The target is a C_GCAxxG_C_C family protein from Bacillota.

Target sequence: MTRDRIYGYFIEKDNNCAETMLRALNDEYQLGIPDDSVKLVGGFGGGMGCGKACGALCGGCSAISYRLIKERAHATPELKPAVAAFAEEFVERFGSDACCELVKTYKKEDTRCLDMICMVADIADVCFERILSAEERK

Starting binder sequence: GIDKKDEEIIIKKIKRMARYIKRKIKKAKKNGKNSKKDIKEFLKKVARFIDKIIIILRMAKKK

Predicted starting complex, target first:
């Protein structure tokens, strides 16, 4: 389960929430994302540095994008529904997608948002299971 | 209605949860006593199974 990979990246390796989510999903689902490409999501940490969209949400969206896109986003009709399902479930679970709002409830002094990121990983696992199930039936 | 692929995922998760519960009951009968830590961890795992089923149901509803 992706949640079992979060502590290692987030706490032990000092990755931010976006890097952590992308690396954990890359490992869990063998996405083949090159290590250097994880740099692309680093800027999502701290809600893009200004309390906007949660970095774990954006990192998860980036993983879904990498798994589904073969050429480009506009040629990938399943992309938007899959990313929307993930983002909408995130907001359903946490009440907001804004880092500045989420930290009021979910950020702890010692572990920061670790527990929330684990819950985001559970949502992402469901998304990937649905993606894989759809592909197996084709 | 719930499409067939979402239904299959839900059934698979329910079966996995049922096997996990059965395994833990069998282990508890052999040991005769469970610590509070063991009970807490069991309940956490069952809650995670249920949570993922609820997530799938919500995603299927919005389709």
């Amino acid at each position: 389960m992706t949640r079992d990979r979060i502590y290692g990246y987030f706490i032990e390796k000092d990755n931010n929430c976006a890097e952590t989510m992308l690396r954990a999903l890359n490992d869990e689902y063998q996405l083949g994302i090159p290590d250097d490409s994880v740099k692309l999501v680093g800027g999502f940490g701290g809600g893009m540095g200004c309390g906007k969209a949660c970095g774990a949400l954006c990192g998860g969206c980036s993983a879904i994008s990498y798994r589904l896109i073969k050429e480009r986003a506009h040629a990938t009709p399943e992309l938007k529904p899959a990313v929307a399902a993930f983002a909408e479930e995130f907001v359903e679970r946490f009440g907001s997608d804004a880092c500045c709002e989420l930290v009021k409830t979910y950020k702890k002094e010692d572990t920061r948002c670790l527990d929330m990121i684990c819950m985001v990983a559970d949502i992402a696992d469901v998304c990937f299971e649905r993606i894989l199930s759809a592909e197996e039936r084709k | 209605g719930i499409d067939k692929k979402d239904e299959e995922i839900i059934i698979k998760k329910i079966k996995r949860m049922a096997r996990y519960i059965k395994r833990k009951i069998k282990k508890a009968k052999k040991n005769g006593k469970n610590s509070k830590k063991d009970i807490k961890e069991f309940l956490k795992k069952v809650a995670r199974f249920i949570d993922k089923i609820i997530i799938i149901l919500r995603m299927a509803k919005k389709k």

All structures and binding outcomes here are computed predictions, and none has been measured.

Problem: Is K4R+K52I+R58Y predicted to be harmful or helpful?

Solution: Very harmful, apparently, so the starting binder remains the working design. The mutant cannot be placed reliably on the target. Binder K4 only grazed target R137, but on helix 2, K52 and R58 formed salt bridges with target D125 and E89. Losing both positive charges is a plausible cause, though no mutation is tested alone.

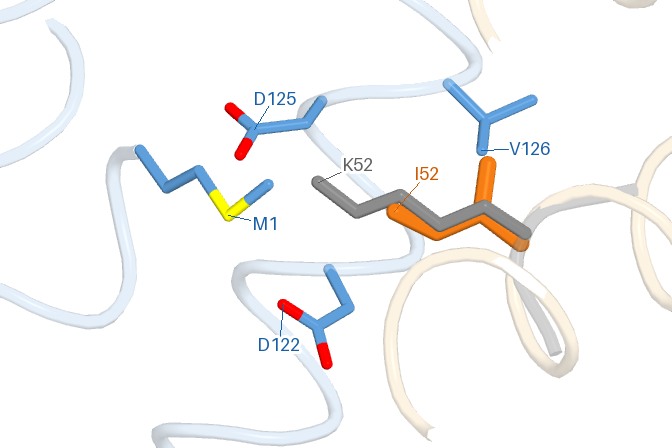
K52I near target M1, D122, D125 and V126, with the old side chain gray, the new one orange and target residues blue. Dashes in these pictures mark polar contacts in a single prediction; the description keeps to bonds found in a majority of the models.

Problem: What is the computed verdict on K62R+K63Q?

Solution: Beneficial, and this becomes the working design. At the end of helix 2, binder K62 hardly reached target E88, whereas R62 lies against E88 and E89 and forms a salt bridge with E89. Q63 adds only a faint contact with target R130. Arginine's reach and broad charged tip probably suit this acidic patch, although the mutations are not separated.

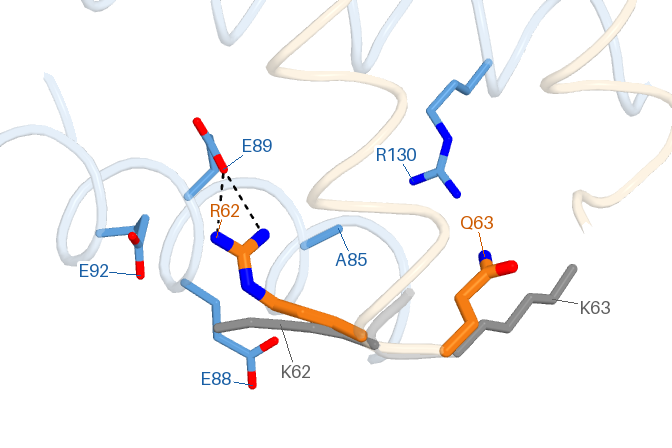
K62R+K63Q near target E88, E89 and R130.

Problem: Is predicted binding increased, decreased or unchanged by E8Q?

Solution: Essentially unchanged, and the mutation is not kept. On binder helix 1, a salt bridge to target R137 becomes a hydrogen bond to the same residue. A neutral polar group seems to serve about as well as a charge here.

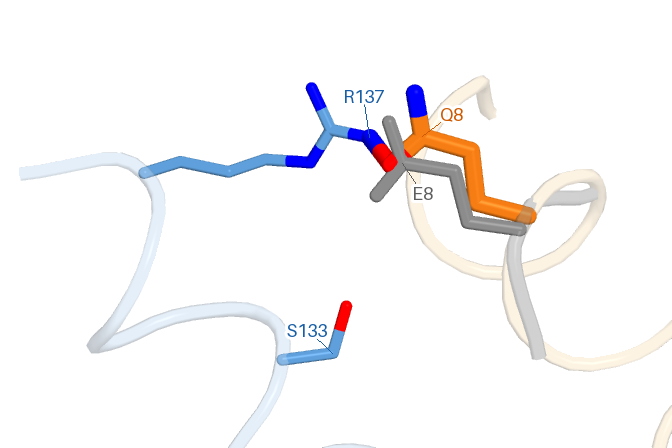
E8Q near target S133 and R137.

Problem: Would K52R be expected to bind any differently from the working design?

Solution: No, about the same, so K52 stays. Arginine keeps the salt bridge to target D125, adds one to D122 and reaches M1, while binder K5 gains a backbone hydrogen bond to target S133. The extra contacts bring no clear benefit, suggesting that lysine already supplies what this acidic site needs.

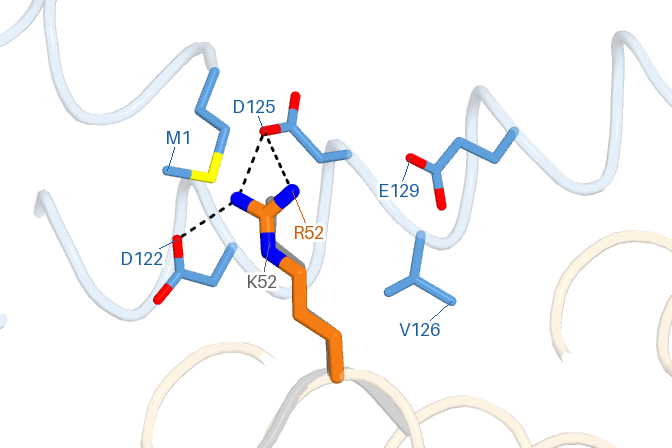
K52R near target M1, D122, D125 and V126.

Problem: Does K5V+E8Q+I56V help or harm in the model?

Solution: It helps, and all three mutations are carried forward. Binder K5 touched target A134, while V5 nestles against S133, A134 and R137. Q8 again hydrogen-bonds to target R137, and V56 keeps the helix 2 contact with V126. E8Q was neutral alone, so a compact, uncharged residue at position 5 is a likely contributor, though I56V may also matter.

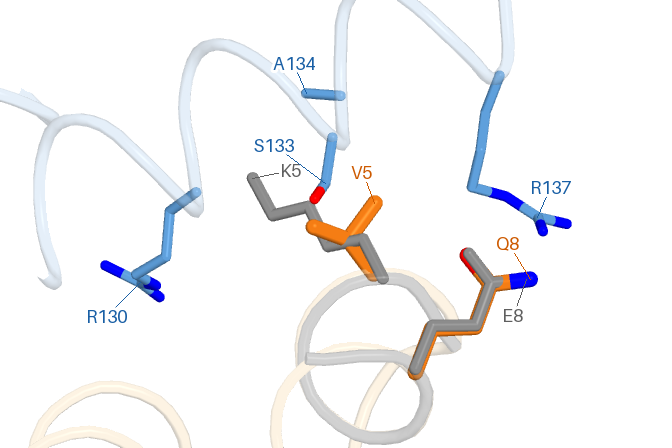
K5V and E8Q near target S133, A134 and R137.

Problem: What is the predicted verdict on D6N+R48K+A60K?

Solution: Strongly detrimental, and the design is dropped. No dependable bound structure emerges. Binder D6 had a salt bridge to target R130, which neutral asparagine cannot make, and A60K adds a positive charge where alanine brushed that same arginine. Either could hurt. R48K retains the positive charge that sat near target R3.

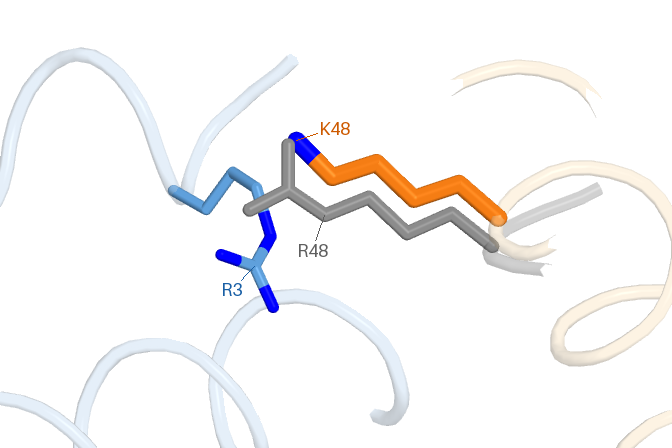
R48K near target R3.

Problem: How should the effect of D6S+R16K+I55T+M59Q on computed binding be classified?

Solution: Greatly decreased, with no trustworthy placement on the target, so nothing is kept. Binder I55 and M59 formed a hydrophobic center on helix 2, together covering target I123, V126 and C127. Polar replacements probably suit that surface poorly. D6S also removes the charge paired with target R130, while R16 had only a marginal contact with E129, so the blame cannot be assigned to one mutation.

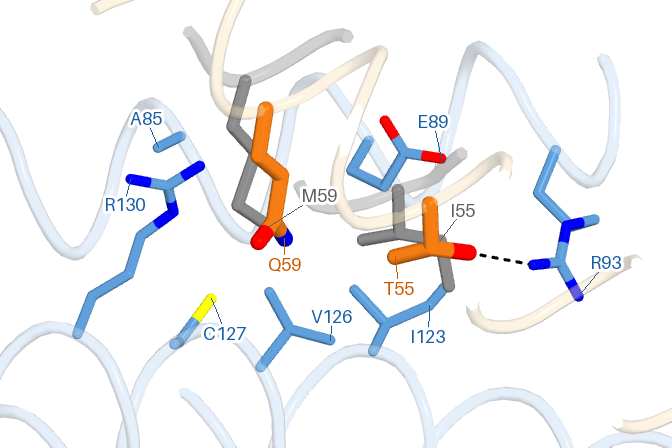
M59Q and I55T near target E89, I123, V126, C127 and R130.

Problem: Would I11E+I21V+K45R change predicted binding?

Solution: No, not appreciably, and the working design stands. Binder positions 11 and 21 on helix 1 and 45 on helix 2 make no consistent target contact before or after, which fits the result.

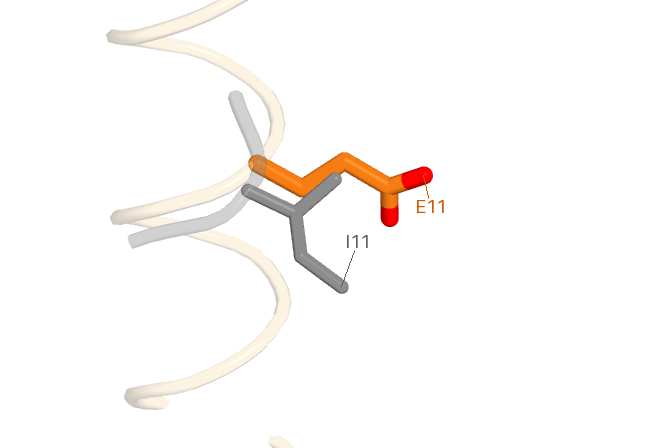
I11E, with no target residue close enough to be drawn.

Problem: Is I9V+K27D+R48N expected to be harmful or helpful?

Solution: Neither, apparently, and it is set aside. On binder helix 1, V9 keeps isoleucine's contacts with target E129 and R130 but lets go of S133. Binder V5 gains contact with R130 and a backbone hydrogen bond to S133, and binder K12 pairs with target E136. N48 removes a like charge near target R3 but also most of that contact, and position 27 stays off the interface. Gains and losses may cancel.

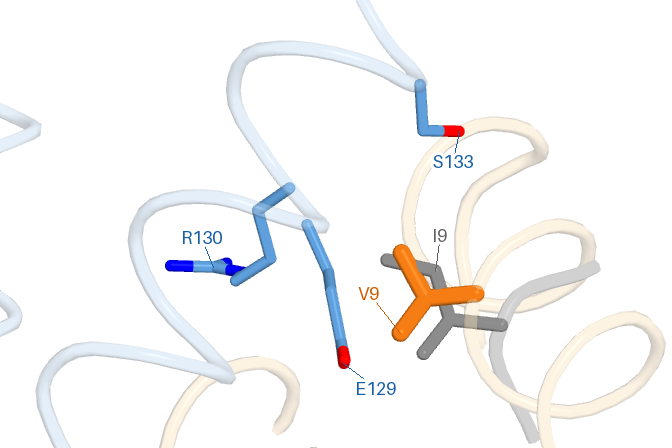
I9V near target E129, R130 and S133.

Problem: What verdict does the model give K4Y+R58Q?

Solution: Detrimental, so neither mutation is kept. Binder Y4 rests against target R137, as lysine did. Q58 trades the salt bridge with target E89 for a hydrogen bond and loses contact with E92, and binder R62 fits less closely against E89. Weaker charge pairing at this acidic patch is the likelier explanation.

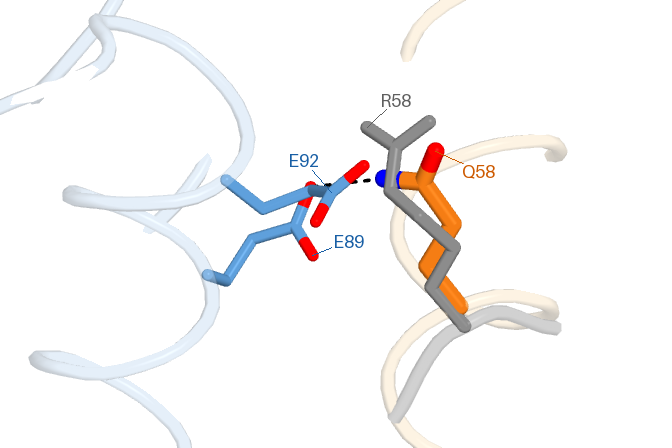
R58Q near target E89 and E92.

Problem: Does K4E+D6E leave predicted binding increased, decreased or unchanged?

Solution: Sharply decreased, and the design is discarded. Binder E4 largely loses contact with target R137 despite their opposite charges, while E6 retains the salt bridge to R130. These modest changes do not explain so large a drop.

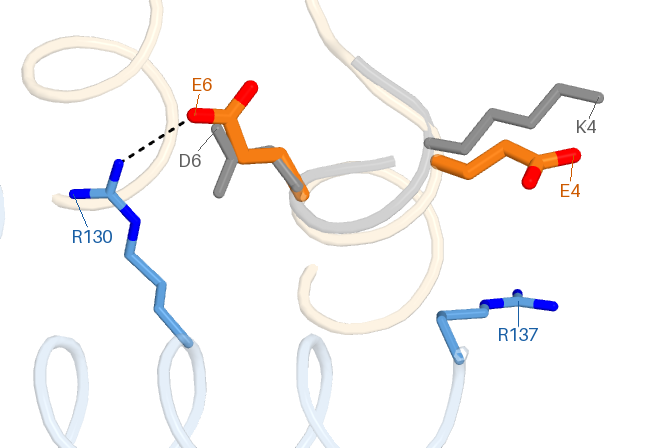
K4E+D6E near target R130 and R137.

Problem: Would K4F+K13Y+K45R+F49Y be expected to bind any differently from the working design?

Solution: Yes, more strongly, and it becomes the working design. Binder F4 keeps the contact with target R137. Y13 gives up lysine's salt bridge to target E129 and settles against V126, while binder K12 and R16 take over the pairing with E129. On helix 2, binder R45, R48 and Y49 now meet target M1, and R45 forms a salt bridge with target D4, although binder M59 loses target A85.

Wider nonpolar coverage and a hold on the target's N-terminus may account for the gain. K45R made no steady contact in an earlier design, so its role seems to depend on the accompanying mutations.

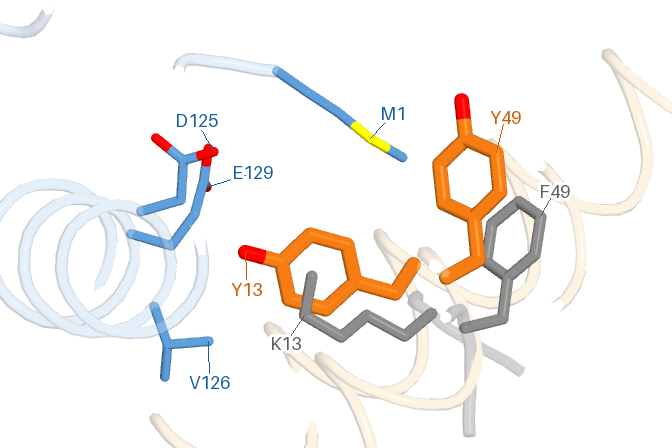
K13Y and F49Y near target M1, D125, V126 and E129.

Problem: Is I9V alone harmful or helpful in the predictions?

Solution: Helpful, apparently, and it joins the working design. Valine again keeps target E129 and R130 and releases S133. Binder V5 gains contact with R130 and a backbone hydrogen bond to S133, and binder Y13 now touches E129. The smaller side chain may let helix 1 sit closer. The earlier neutral result with I9V could reflect its companion mutations or the different background.

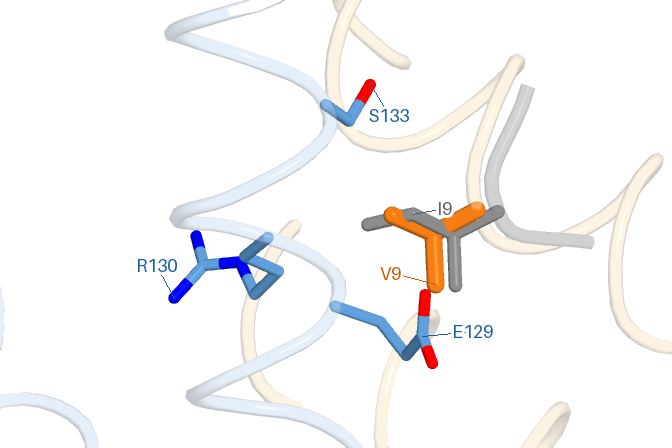
I9V near target E129, R130 and S133.

Problem: What is the computed verdict on K37E?

Solution: Neutral, and K37 stays. Neither side chain at this helix 2 position makes lasting contact with the target, which probably explains why reversing the charge matters so little.

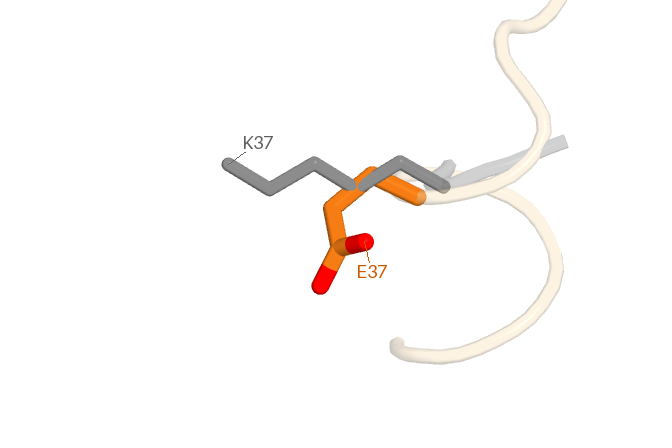
K37E, with no target residue near enough to show.

Problem: How is F4P+R16S classified for predicted binding?

Solution: About unchanged, and it is not adopted. Binder P4 still contacts target R137, and proline is often tolerated near the start of a helix. S16 loses the salt bridge to target E129, but binder K12 draws closer to that glutamate and Q8 hydrogen-bonds to target E136, perhaps compensating.

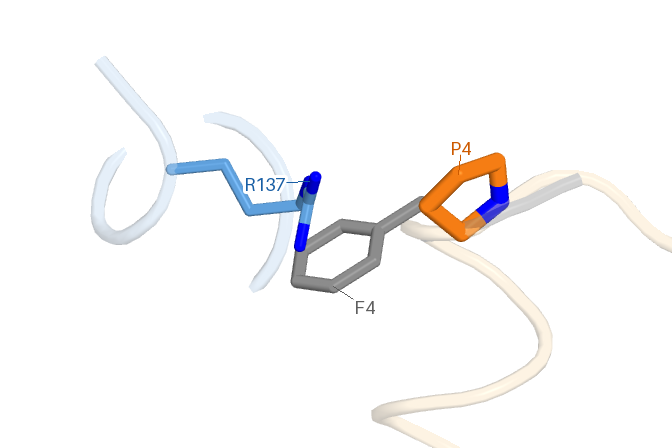
F4P near target R137.

Problem: Would D6L+R16Q+R48K+K52R alter binding in the model?

Solution: Yes, it weakens it, and the working design stands. Binder L6 touches target R130 without a salt bridge, and Q16 loses target E129. K48 behaves much like arginine, while R52 adds a salt bridge to target D122 but brings its charge near R3. Binder V5 also loses its hydrogen bond to target S133, and M59 its contact with R130. Since K52R and a design lacking R16 were each neutral, D6L is the leading suspect.

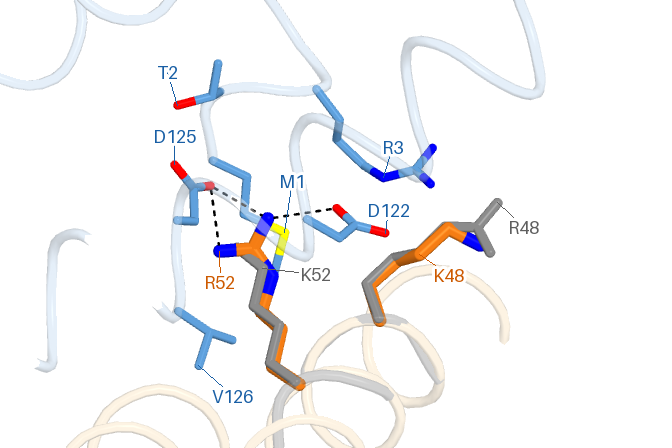
K52R and R48K near target M1, R3, D122 and D125.

Problem: Is F4P+K15S+K61A predicted to harm or help?

Solution: Neither, apparently, so it is not kept. Binder P4 only skims target R137 this time, and positions 15 and 61 remain off the interface. Binder V5 loses its hydrogen bond to target S133, but K12 forms one, and Q8 meets target S133 and E136. Helix 1 seems able to exchange these peripheral contacts at little cost.

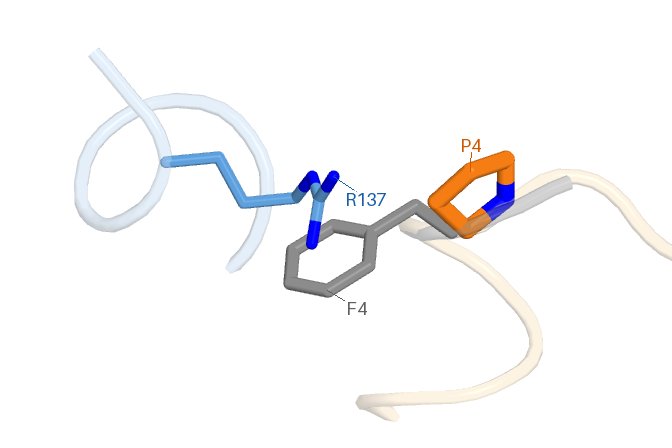
F4P beside target R137.

Problem: What is the predicted verdict on F4Y+R45L+I55V+R62L?

Solution: Strongly detrimental, and the design is dropped. Binder Y4 keeps target R137, but L45 and L62 lose the salt bridges to target D4 and E89, and the shorter V55 no longer reaches D122 or I123. Binder D51 gains a salt bridge to target R93, and R58 and M59 regain target E92 and A85, evidently without making up the difference. Lost charge pairs and a less filled center may both contribute.

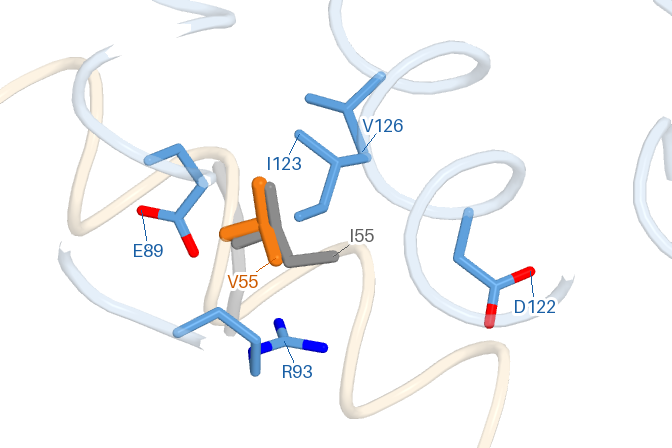
I55V near target E89, D122, I123 and V126.

The best design overall is the working design that added I9V alone. It carries K4F+K5V+E8Q+I9V+K13Y+K45R+F49Y+I56V+K62R+K63Q and is predicted to bind far better than the starting binder, with a confidently modelled interface.

Final binder sequence: GIDFVDEQVIIKYIKRMARYIKRKIKKAKKNGKNSKKDIKEFLKRVARYIDKIIIVLRMAKRQ

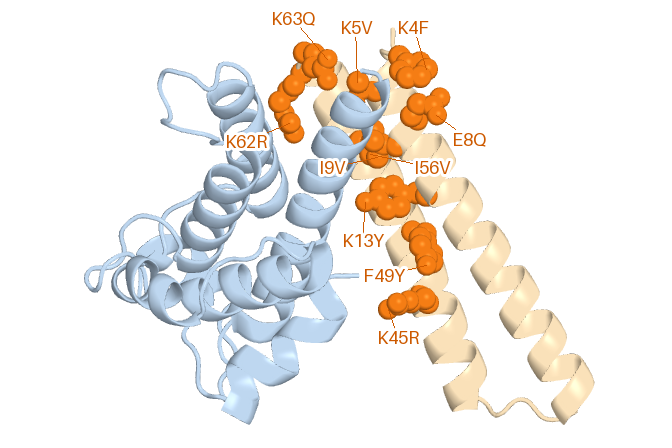
The final complex, with the target pale blue, the binder pale orange and side chains that differ from the start as orange spheres.

Against this target, the predictions favor a hydrophobic center bordered by matched charges. Binder I55, V56 and M59, joined by Y13, cover the patch around target V126. Positive side chains suit the acidic rim: lysine or arginine at binder position 52 for target D125, arginine at 58 and 62 for E89, and K12 for E129. Binder R45 and Y49 extend the interface to target D4 and M1. On helix 1, the predictions favor valine at 5 and 9, and aspartate at 6 facing target R130.

Binder positions 4, 8 and 16 tolerate some variation, and changes away from the interface offer little. The predictions argue against replacing D6 or R58, shrinking I55, making the center polar, or removing the positive charges at 52 and 62, though each of these warnings comes from designs with several mutations.